# Designing a minibinder against RadC

The target is the DNA repair protein RadC from Paenibacillaceae, or possibly one domain of it.

Target sequence: MENVQQHQVSLVRLQLIREEGFYSQPKVESPEEAQAVFRQLLTGETDREHLALLCLDTKHRPTAIQVVAVGTLDSLLVHPREVFKTAILANAASIICAHWHPSGDPEPSMADVKVTHRLMQAGELLGIKLLDHLILGAGDDYLSLKESGIMSSLATPEGTPPYNV

Starting binder sequence: RKPVKDLTDEDKKKLLSIYQAYALSQGIDTIEEIFDTEENKKKFIDHMKNFFGYSEEEVEELSKRILKFYRENN

Modelled complex:
């Protein structure tokens, strides 16, 4: 008697687990507003790099926020799958990312520019566009890669989507 | 916008990031390669005119200064 070899196929379902969060502004339509939301996420100081994701709906309301990666700048390998896994499950229309520099200097590194490029390409493919990437420094200091022109230079001729259009 | 001759080192750092981002978008390994062919150079000039409002003459002067800055700091 010869049996056909079988392997278990699991039935799965997906769920985003929502934890206790915080109250914030009703819309994010500028880098200043985006920074304010991200600053509520990390309230204590840390010596480590953090990358965080903010998910927005079609009306630019912040609906989900997550620390996606923690590590040193050189070793902070942010794969698009880790960012967009949450964005997809949260039904994000668009996203914003922020990256904290423990040094306090918001000047972007080449690694920051490369990560931004990969996330822009993945967002374009998935229909969940990256609106901005903020580099957060000391106090309220920050640099918006969109406002700096870096994201325009990374984009093809169509440019990047505006925050509020 | 400042005349190109008046750019500080901080201005040049910001502009260098623009050149590097553009090169990355084009699959170019170094910013010098932007200028390897007339076709590549023209595309870059059009980009700088369309997104940043520079004239062709300004882009050429800017590029000389940014490449010099890049070489001096690498």
């Amino acid at each position: 008697m010869e049996n056909v070899q079988q392997h278990q196929v699991s039935l799965v379902r997906l769920q985003l687990i929502r934890e206790e969060g915080f109250y914030s502004q009703p819309k994010v339509e500028s880098p200043e507003e985006a920074q304010a939301v991200f600053r509520q996420l990390l309230t204590g100081e840390t010596d480590r790099e953090h990358l965080a994701l903010l998910c927005l709906d079609t009306k630019h309301r912040p609906t989900a926020i997550q620390v996606v990666a923690v590590g040193t700048l050189d070793s902070l390998l942010v794969h698009p799958r880790e960012v967009f896994k949450t964005a997809i499950l949260a039904n994000a229309a668009s996203i914003i990312c922020a990256h904290w520099h423990p040094s306090g200097d918001p000047e972007p590194s080449m690694a920051d520019v490369k990560v931004t490029h990969r996330l822009m390409q993945a967002g374009e493919l998935l229909g969940i566009k990256l609106l901005d990437h903020l580099i957060l420094g000391a106090g309220d200091d920050y640099l918006s890669l969109k406002e700096s022109g870096i994201m325009s230079s990374l984009a093809t001729p169509e440019g990047t989507p505006p925050y509020n259009v | 916008r400042k005349p190109v001759k008046d750019l500080t080192d901080e201005d040049k750092k910001k502009l260098l990031s623009i050149y590097q981002a553009y090169a990355l978008s084009q699959g170019i390994d170094t910013i010098e390669e932007i200028f390897d062919t007339e076709e590549n150079k023209k595309k870059f000039i059009d980009h700088m005119k369309n997104f940043f409002g520079y004239s062709e003459e300004e882009v050429e002067e800017l590029s000389k200064r940014i490449l010099k800055f890049y070489r001096e700091n690498n």

All structures and binding outcomes here are predictions, with no affinity measurements behind them.

## The aromatic pair on helix 3

Step 1. The starting binder is the first template, the best design so far against which a change is judged. What does histidine in place of Phe52, on its helix 3, do?

Result: The change is predicted to be neutral, and the template keeps phenylalanine. Either ring rests against the target's Gly149, a loop residue with no side chain in the way. Histidine adds a hydrogen bond to target Ser153, but that may only repay the cost of taking a polar ring out of water.

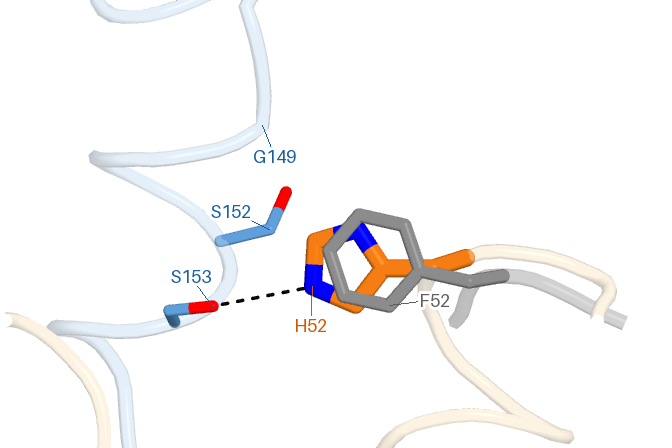
Histidine (orange) in place of binder Phe52 (gray), with target Gly149, Ser152 and Ser153 in blue. These views use one predicted model apiece and draw its polar contacts as dashes; the text goes by what most predictions agree on, which may be fewer bonds.

Step 2. How does tyrosine in place of the binder's neighboring Phe51 compare?

Result: It ranks about the same and is not kept. Phenylalanine lies against target Ser152 and Pro157. Tyrosine holds on to Ser152 and exchanges the packing against Pro157 for a hydrogen bond to that residue's backbone, apparently an even trade.

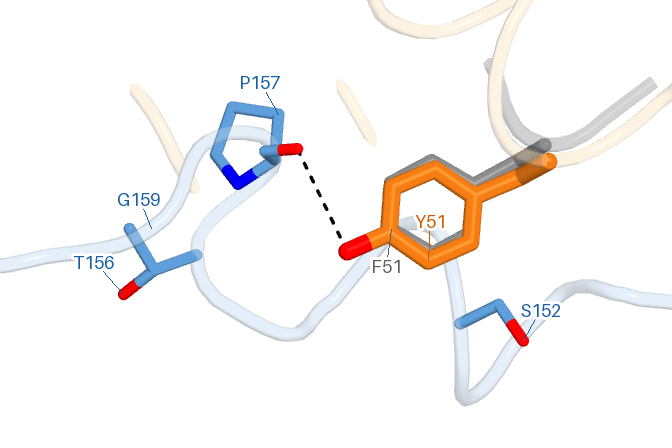
Tyrosine in place of binder Phe51, with target Ser152, Thr156 and Pro157.

## Helix 1, from its middle toward the N-terminus

Step 3. What follows from histidine in place of Ala21, on binder helix 1?

Result: The variant is far less likely to bind, by the model, so alanine stays. Its methyl group nestles against Ile150, Ser153 and Leu154 on a target helix. With histidine, the binder can no longer be placed reliably on the target. A reasonable inference is that the two helices approach too closely to admit a ring.

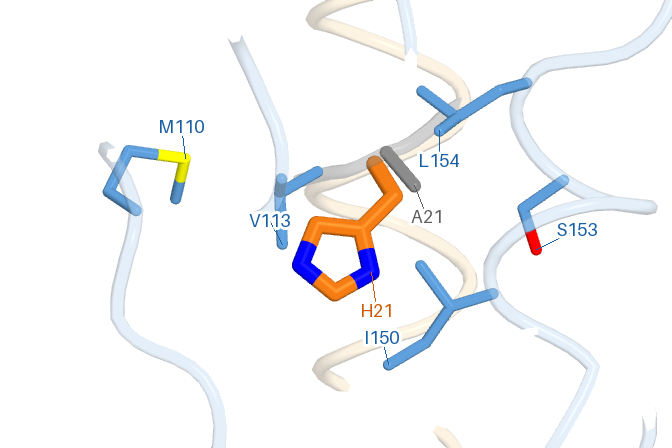
Histidine in place of binder Ala21, with target Val113, Ile150, Ser153 and Leu154.

Step 4. What is the effect of isoleucine in place of Asp9, near the beginning of binder helix 1?

Result: The ranking is essentially unchanged, and the template stands. Neither side chain makes a lasting contact with the target, which probably explains why exchanging an acid for a branched hydrocarbon matters so little.

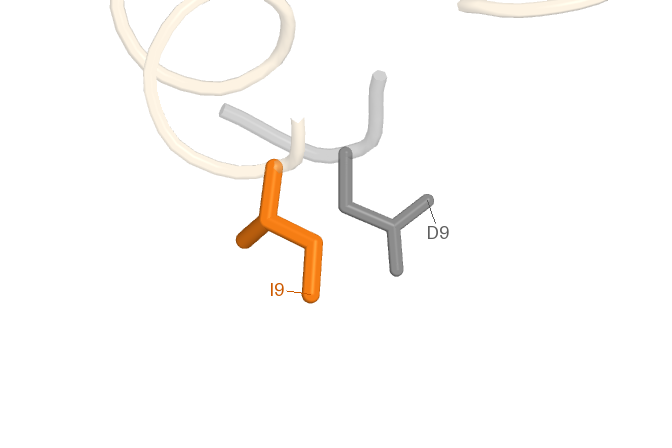
Isoleucine in place of binder Asp9, with no target residue near enough to draw.

Step 5. How does the binder fare with arginine in place of Lys14, further along the same helix?

Result: The change is predicted to be beneficial, and Arg14 enters the template. Lysine only grazes Glu107 in a target loop, whereas arginine forms a salt bridge with it and also leans on Leu143 in a target strand. Both side chains are positive, so the gain likely comes from arginine's longer reach and its flat guanidinium group, which pairs well with a carboxylate. The design improves even though binder Ile18 loses contact with target Gly149 and Ile150.

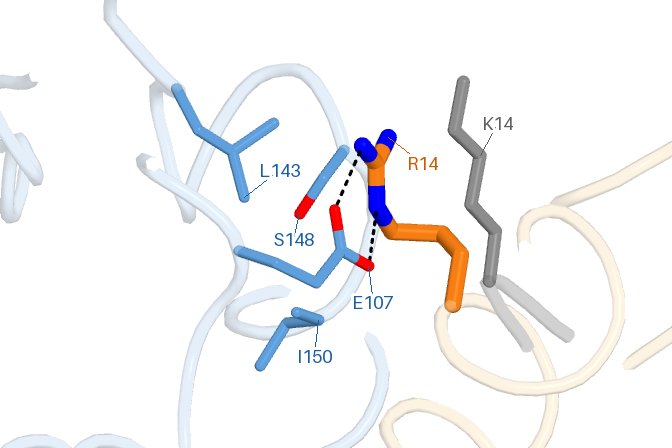
Arginine in place of binder Lys14, with target Glu107, Leu143, Ser148 and Ile150.

Step 6. On the template carrying Arg14, what does glutamine in place of Ala21 do?

Result: It ranks far worse and is dropped. Alanine here touches target Ser153 and Leu154, while the glutamine variant has no dependable bound arrangement. Glutamine is more flexible than histidine, but flexibility seems not to make up for extra length at this position.

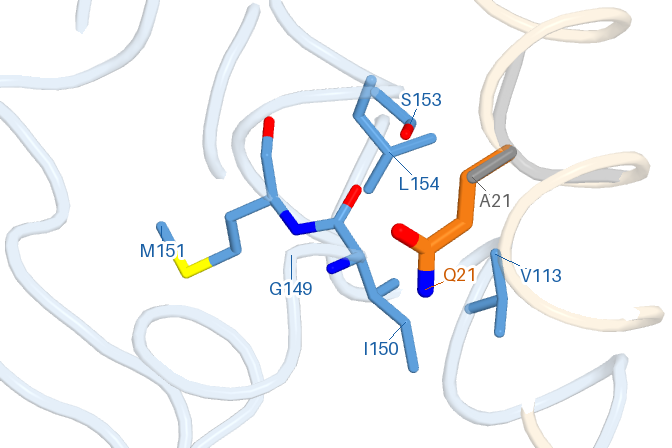
Glutamine in place of binder Ala21, overlaid on the template's pose, with target Val113, Ile150, Ser153 and Leu154.

## Helix 4

Step 7. What happens with glutamate in place of Lys68, a charge reversal on binder helix 4?

Result: The change is predicted to be neutral, and lysine is retained. Position 68 has no persistent partner on the target with either charge, so the reversal appears neither to make nor to break an interaction across the interface.

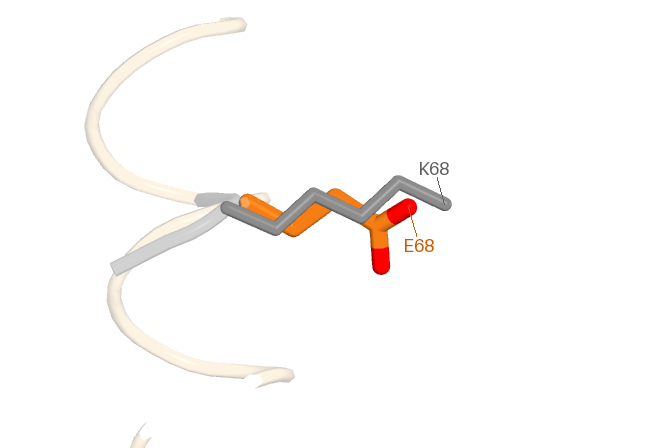
Glutamate in place of binder Lys68, with no target residue close enough to show.

## Side chains facing the target's helices

Step 8. How does phenylalanine in place of Leu24, on binder helix 1, affect the complex?

Result: It is predicted to destabilize the complex, and leucine stays. Leucine spans two helical segments of the target, touching Val113, Lys114 and His117 on one and Leu154 on the other. Phenylalanine keeps Lys114 and His117 and picks up target Met110, but gives up Val113 and Leu154. Target Ser153 also loses its contact with binder Ala21 and its hydrogen bond with binder His47. The rigid ring may be nudging the binder out of position, despite being hydrophobic like leucine.

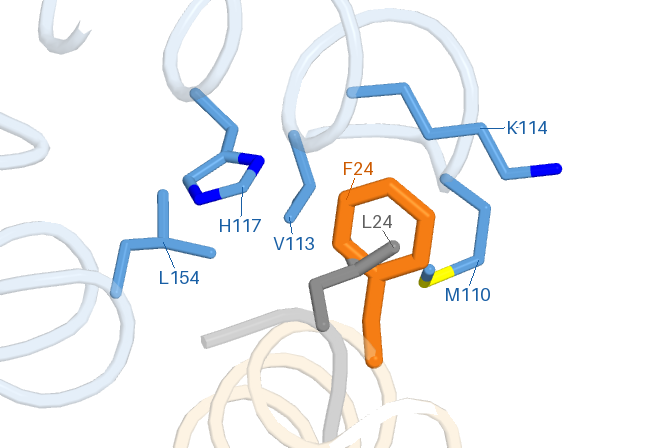
Phenylalanine in place of binder Leu24, with target Met110, Val113, Lys114, His117 and Leu154.

Step 9. Where does a binder with lysine in place of Ala21 rank?

Result: It ranks far worse than the template and is set aside. Alanine's close fit against target Ser153 and Leu154 gives way to a complex too uncertain to read contacts from. Lysine probably lacks room, and burying its charge could add a further penalty.

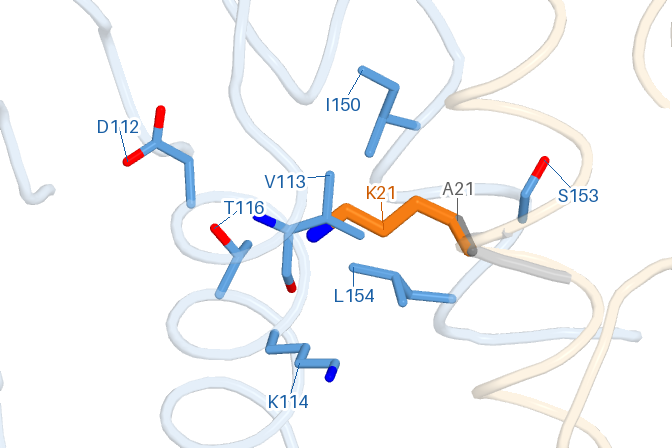
Lysine in place of binder Ala21, superimposed on the template's pose, with target Val113, Ile150, Ser153 and Leu154.

Step 10. What about tyrosine in place of the binder's Ala21?

Result: By the model, binding becomes far less likely, and the template is unchanged. Alanine sits against target Ser153 and Leu154, but no trustworthy placement emerges for the tyrosine variant. An aromatic ring offers plenty of surface to bury, yet it needs a cavity, and this site seems to have none large enough.

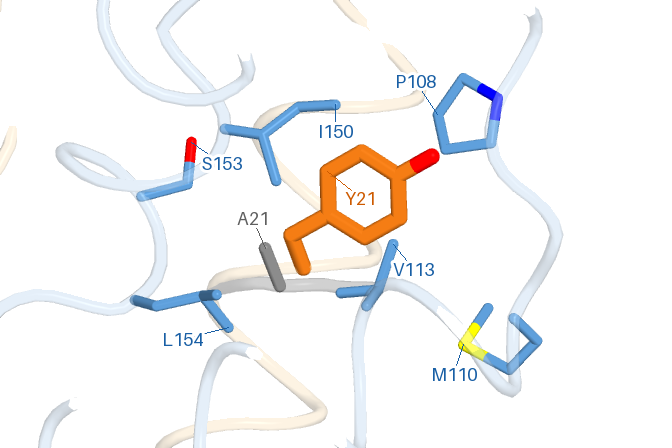
Tyrosine in place of binder Ala21, with target Pro108, Met110, Val113, Ile150, Ser153 and Leu154.

Step 11. On binder helix 3, what comes of tyrosine in place of His47?

Result: The change is predicted to be deleterious, so histidine remains. Histidine both touches target Ser153 and forms a hydrogen bond with it. Tyrosine does the same and adds a hydrogen bond to that serine's backbone. The contacts do not explain the decline, a reminder that an extra hydrogen bond need not make a better design.

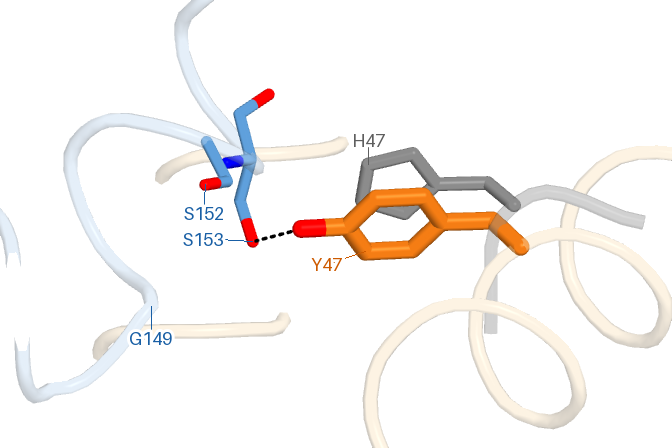
Tyrosine in place of binder His47, with target Gly149, Ser152 and Ser153.

## The C-terminal half of helix 1

Step 12. What does arginine in place of Gln26, toward the end of binder helix 1, do?

Result: It is predicted to stabilize the complex, and Arg26 joins Arg14 in the template. Glutamine makes only glancing contact with target Thr156. Arginine forms hydrogen bonds to the backbone of target Ser153 and Ala155, where a helix runs into a loop. Carbonyl oxygens are often left unpaired at the end of a helix, which plausibly suits a long, positive donor. Next door, binder Ser25 gains contact with target His117 and a hydrogen bond to the backbone of target Leu154, although binder Leu24 no longer touches Leu154.

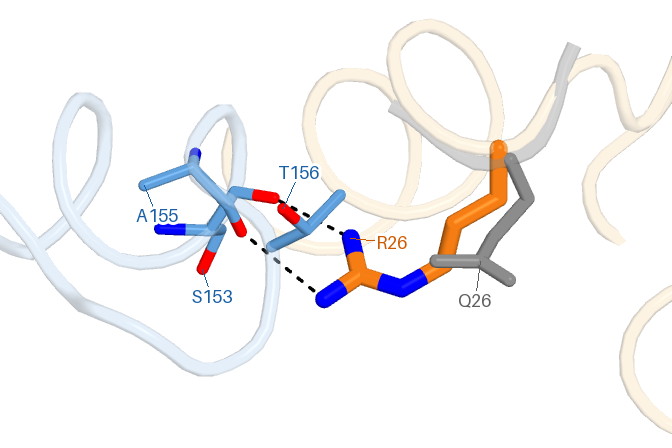
Arginine in place of binder Gln26, with target Ser153, Ala155 and Thr156.

Step 13. With both arginines in the template, how does glutamate in place of Ala21 fare?

Result: The change is predicted to be strongly deleterious and is not adopted. Alanine still meets target Ser153 and Leu154, whereas the glutamate variant has no well-defined position on the target. Negative, positive and uncharged replacements have now all ranked far worse, which points to size more than charge.

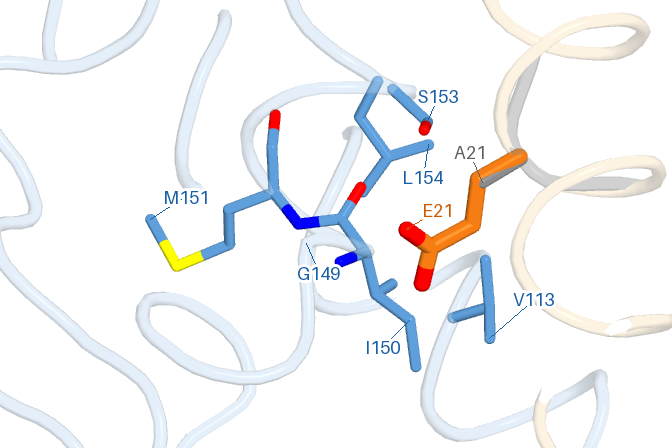
Glutamate in place of binder Ala21, overlaid on the template's pose, with target Val113, Ile150, Ser153 and Leu154.

Step 14. What is the outcome with proline in place of the binder's Ala21?

Result: This variant ranks far worse, and alanine is kept. The template's contacts with target Ser153 and Leu154 cannot be traced in the variant, whose docking is unreliable. Proline is compact, but its ring is still bulkier than a methyl group. It also lacks the backbone amide hydrogen that a helix relies on, so it may distort helix 1 as well as crowd the site.

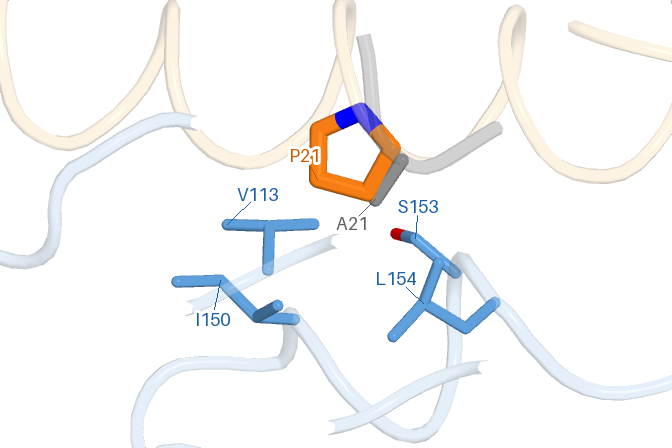
Proline in place of binder Ala21, with target Val113, Ile150, Ser153 and Leu154.

Step 15. How does tyrosine in place of Ala21 rank now that the template carries Arg26?

Result: It again ranks far worse and is discarded. As in step 10, replacing the methyl group that meets target Ser153 and Leu154 leaves no credible bound structure. The hydrogen bonds gained nearby apparently cannot offset a side chain that does not fit.

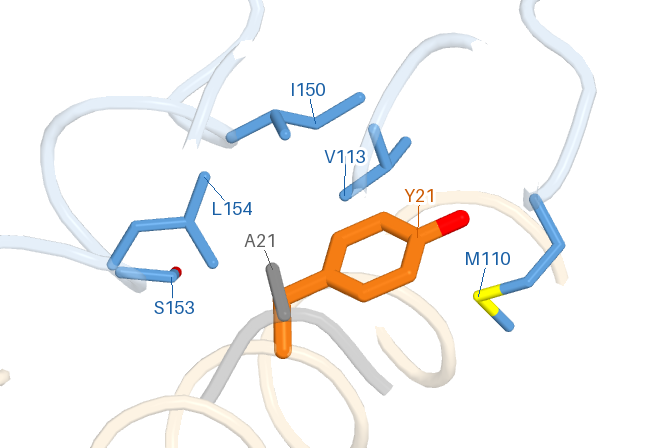
Tyrosine in place of binder Ala21, with target Met110, Val113, Ile150, Ser153 and Leu154.

## Along helices 1 and 3

Step 16. What is the effect of leucine in place of Ser17, one helical turn before Ala21 in the binder?

Result: The variant is more likely to bind, by the model, and Leu17 is carried forward. Serine touches target Ile150, while leucine reaches instead to target Pro108 and Met110, where a loop leads into a helix. Both are nonpolar, so a larger hydrophobic side chain probably covers them better than a small hydroxyl-bearing one can. Binder Ala21 loses its contact with target Ser153 along the way.

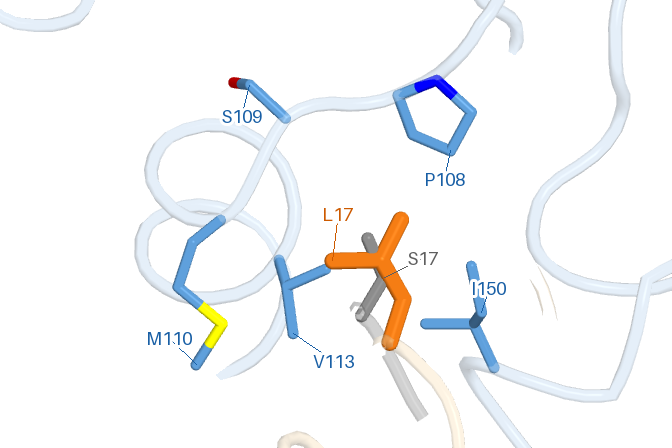
Leucine in place of binder Ser17, with target Pro108, Met110, Val113 and Ile150.

Step 17. What happens with methionine in place of Lys43, on binder helix 3?

Result: The variant ranks about level with the template, which keeps lysine. Neither residue engages the target consistently. Unlike the leucine at position 17, this hydrophobic side chain seems to have no target surface to cover.

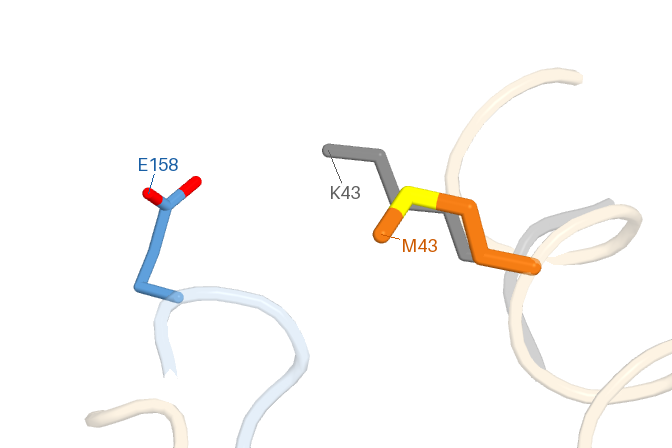
Methionine in place of binder Lys43, with target Glu158.

Step 18. How does the complex respond to histidine in place of the binder's Arg26?

Result: The change is predicted to destabilize it, so arginine stays. Histidine makes no sustained contact, and the hydrogen bonds to the backbone of target Ser153 and Ala155 disappear. Binder Ser25 also loses its contact with target His117 and its bond to the Leu154 backbone, though binder Ala21 regains target Ser153. This largely undoes the contacts gained in step 12, suggesting that histidine, like glutamine, lacks the reach or charge this site favors.

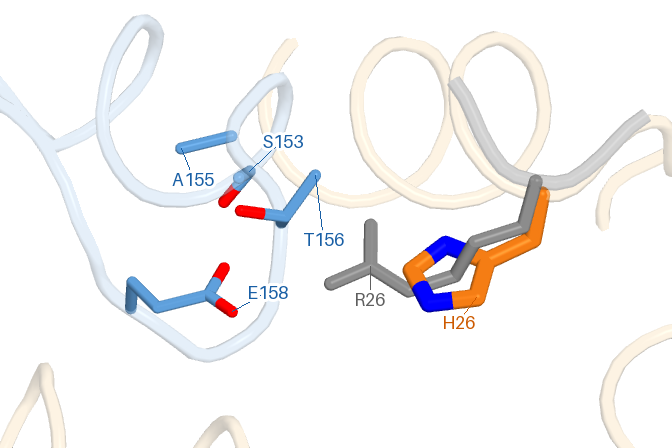
Histidine in place of binder Arg26, with target Ser153, Ala155, Thr156 and Glu158.

Step 19. What does histidine in place of Tyr22, on binder helix 1, do?

Result: It is predicted to be neutral and is not taken up. Either ring only skims target Ser153. Binder His47 gains a contact with target Ser152, without a clear effect on the ranking. Although next in sequence to Ala21, position 22 appears to lie at the edge of the interface.

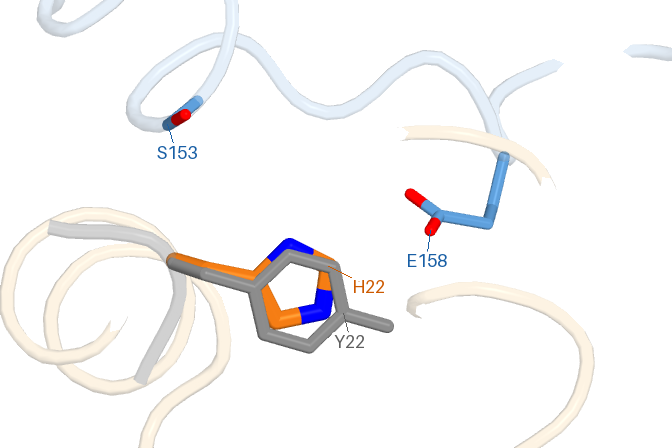
Histidine in place of binder Tyr22, with target Ser153 and Glu158.

## The whole interface

The best design is the template from step 16, with arginine in place of Lys14, leucine in place of Ser17 and arginine in place of Gln26. It ranks far better than the starting binder, and its interface is predicted with confidence.

Final binder sequence: RKPVKDLTDEDKKRLLLIYQAYALSRGIDTIEEIFDTEENKKKFIDHMKNFFGYSEEEVEELSKRILKFYRENN

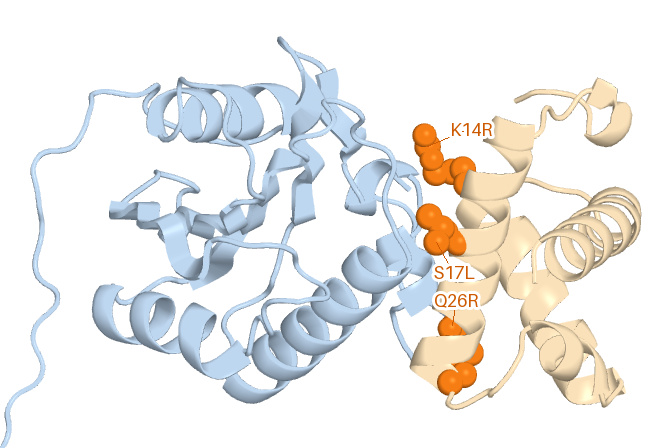
The final complex, with the target in pale blue, the binder in pale orange and the side chains that differ from the start as orange spheres.

The predictions favor a binder whose helix 1 carries most of the interface, with an arginine at each end of a largely nonpolar stretch. Arg14 pairs with target Glu107, and Arg26 donates hydrogen bonds to the target backbone at Ser153 and Ala155. Between them, the preferred residues are leucine at 17 against target Pro108 and Met110, a small alanine at 21 against target Leu154, and leucine at 24 against target Lys114 and His117. Binder Ile18, Gln20 and Ser25 are never varied, so their preferences are unknown. In the final complex Ile18 touches target Ile150, Gln20 touches target Met110, and Ser25 meets target His117 and bonds to the backbone of Ser153 and Leu154.

Binder helix 3 supplies rings that lie along target Gly149, Ser152 and Ser153. Histidine is favored over tyrosine at 47, while tyrosine at 51 or histidine at 52 serves about as well as phenylalanine. The changes tried at binder positions 9, 22, 43 and 68, which have little or no contact with the target, offer no predicted gain.

Above all, the predictions argue against a larger side chain or proline at binder position 21. They also disfavor phenylalanine at 24, and rank lysine at 14, serine at 17, and glutamine or histidine at 26 below the longer side chains of the final design.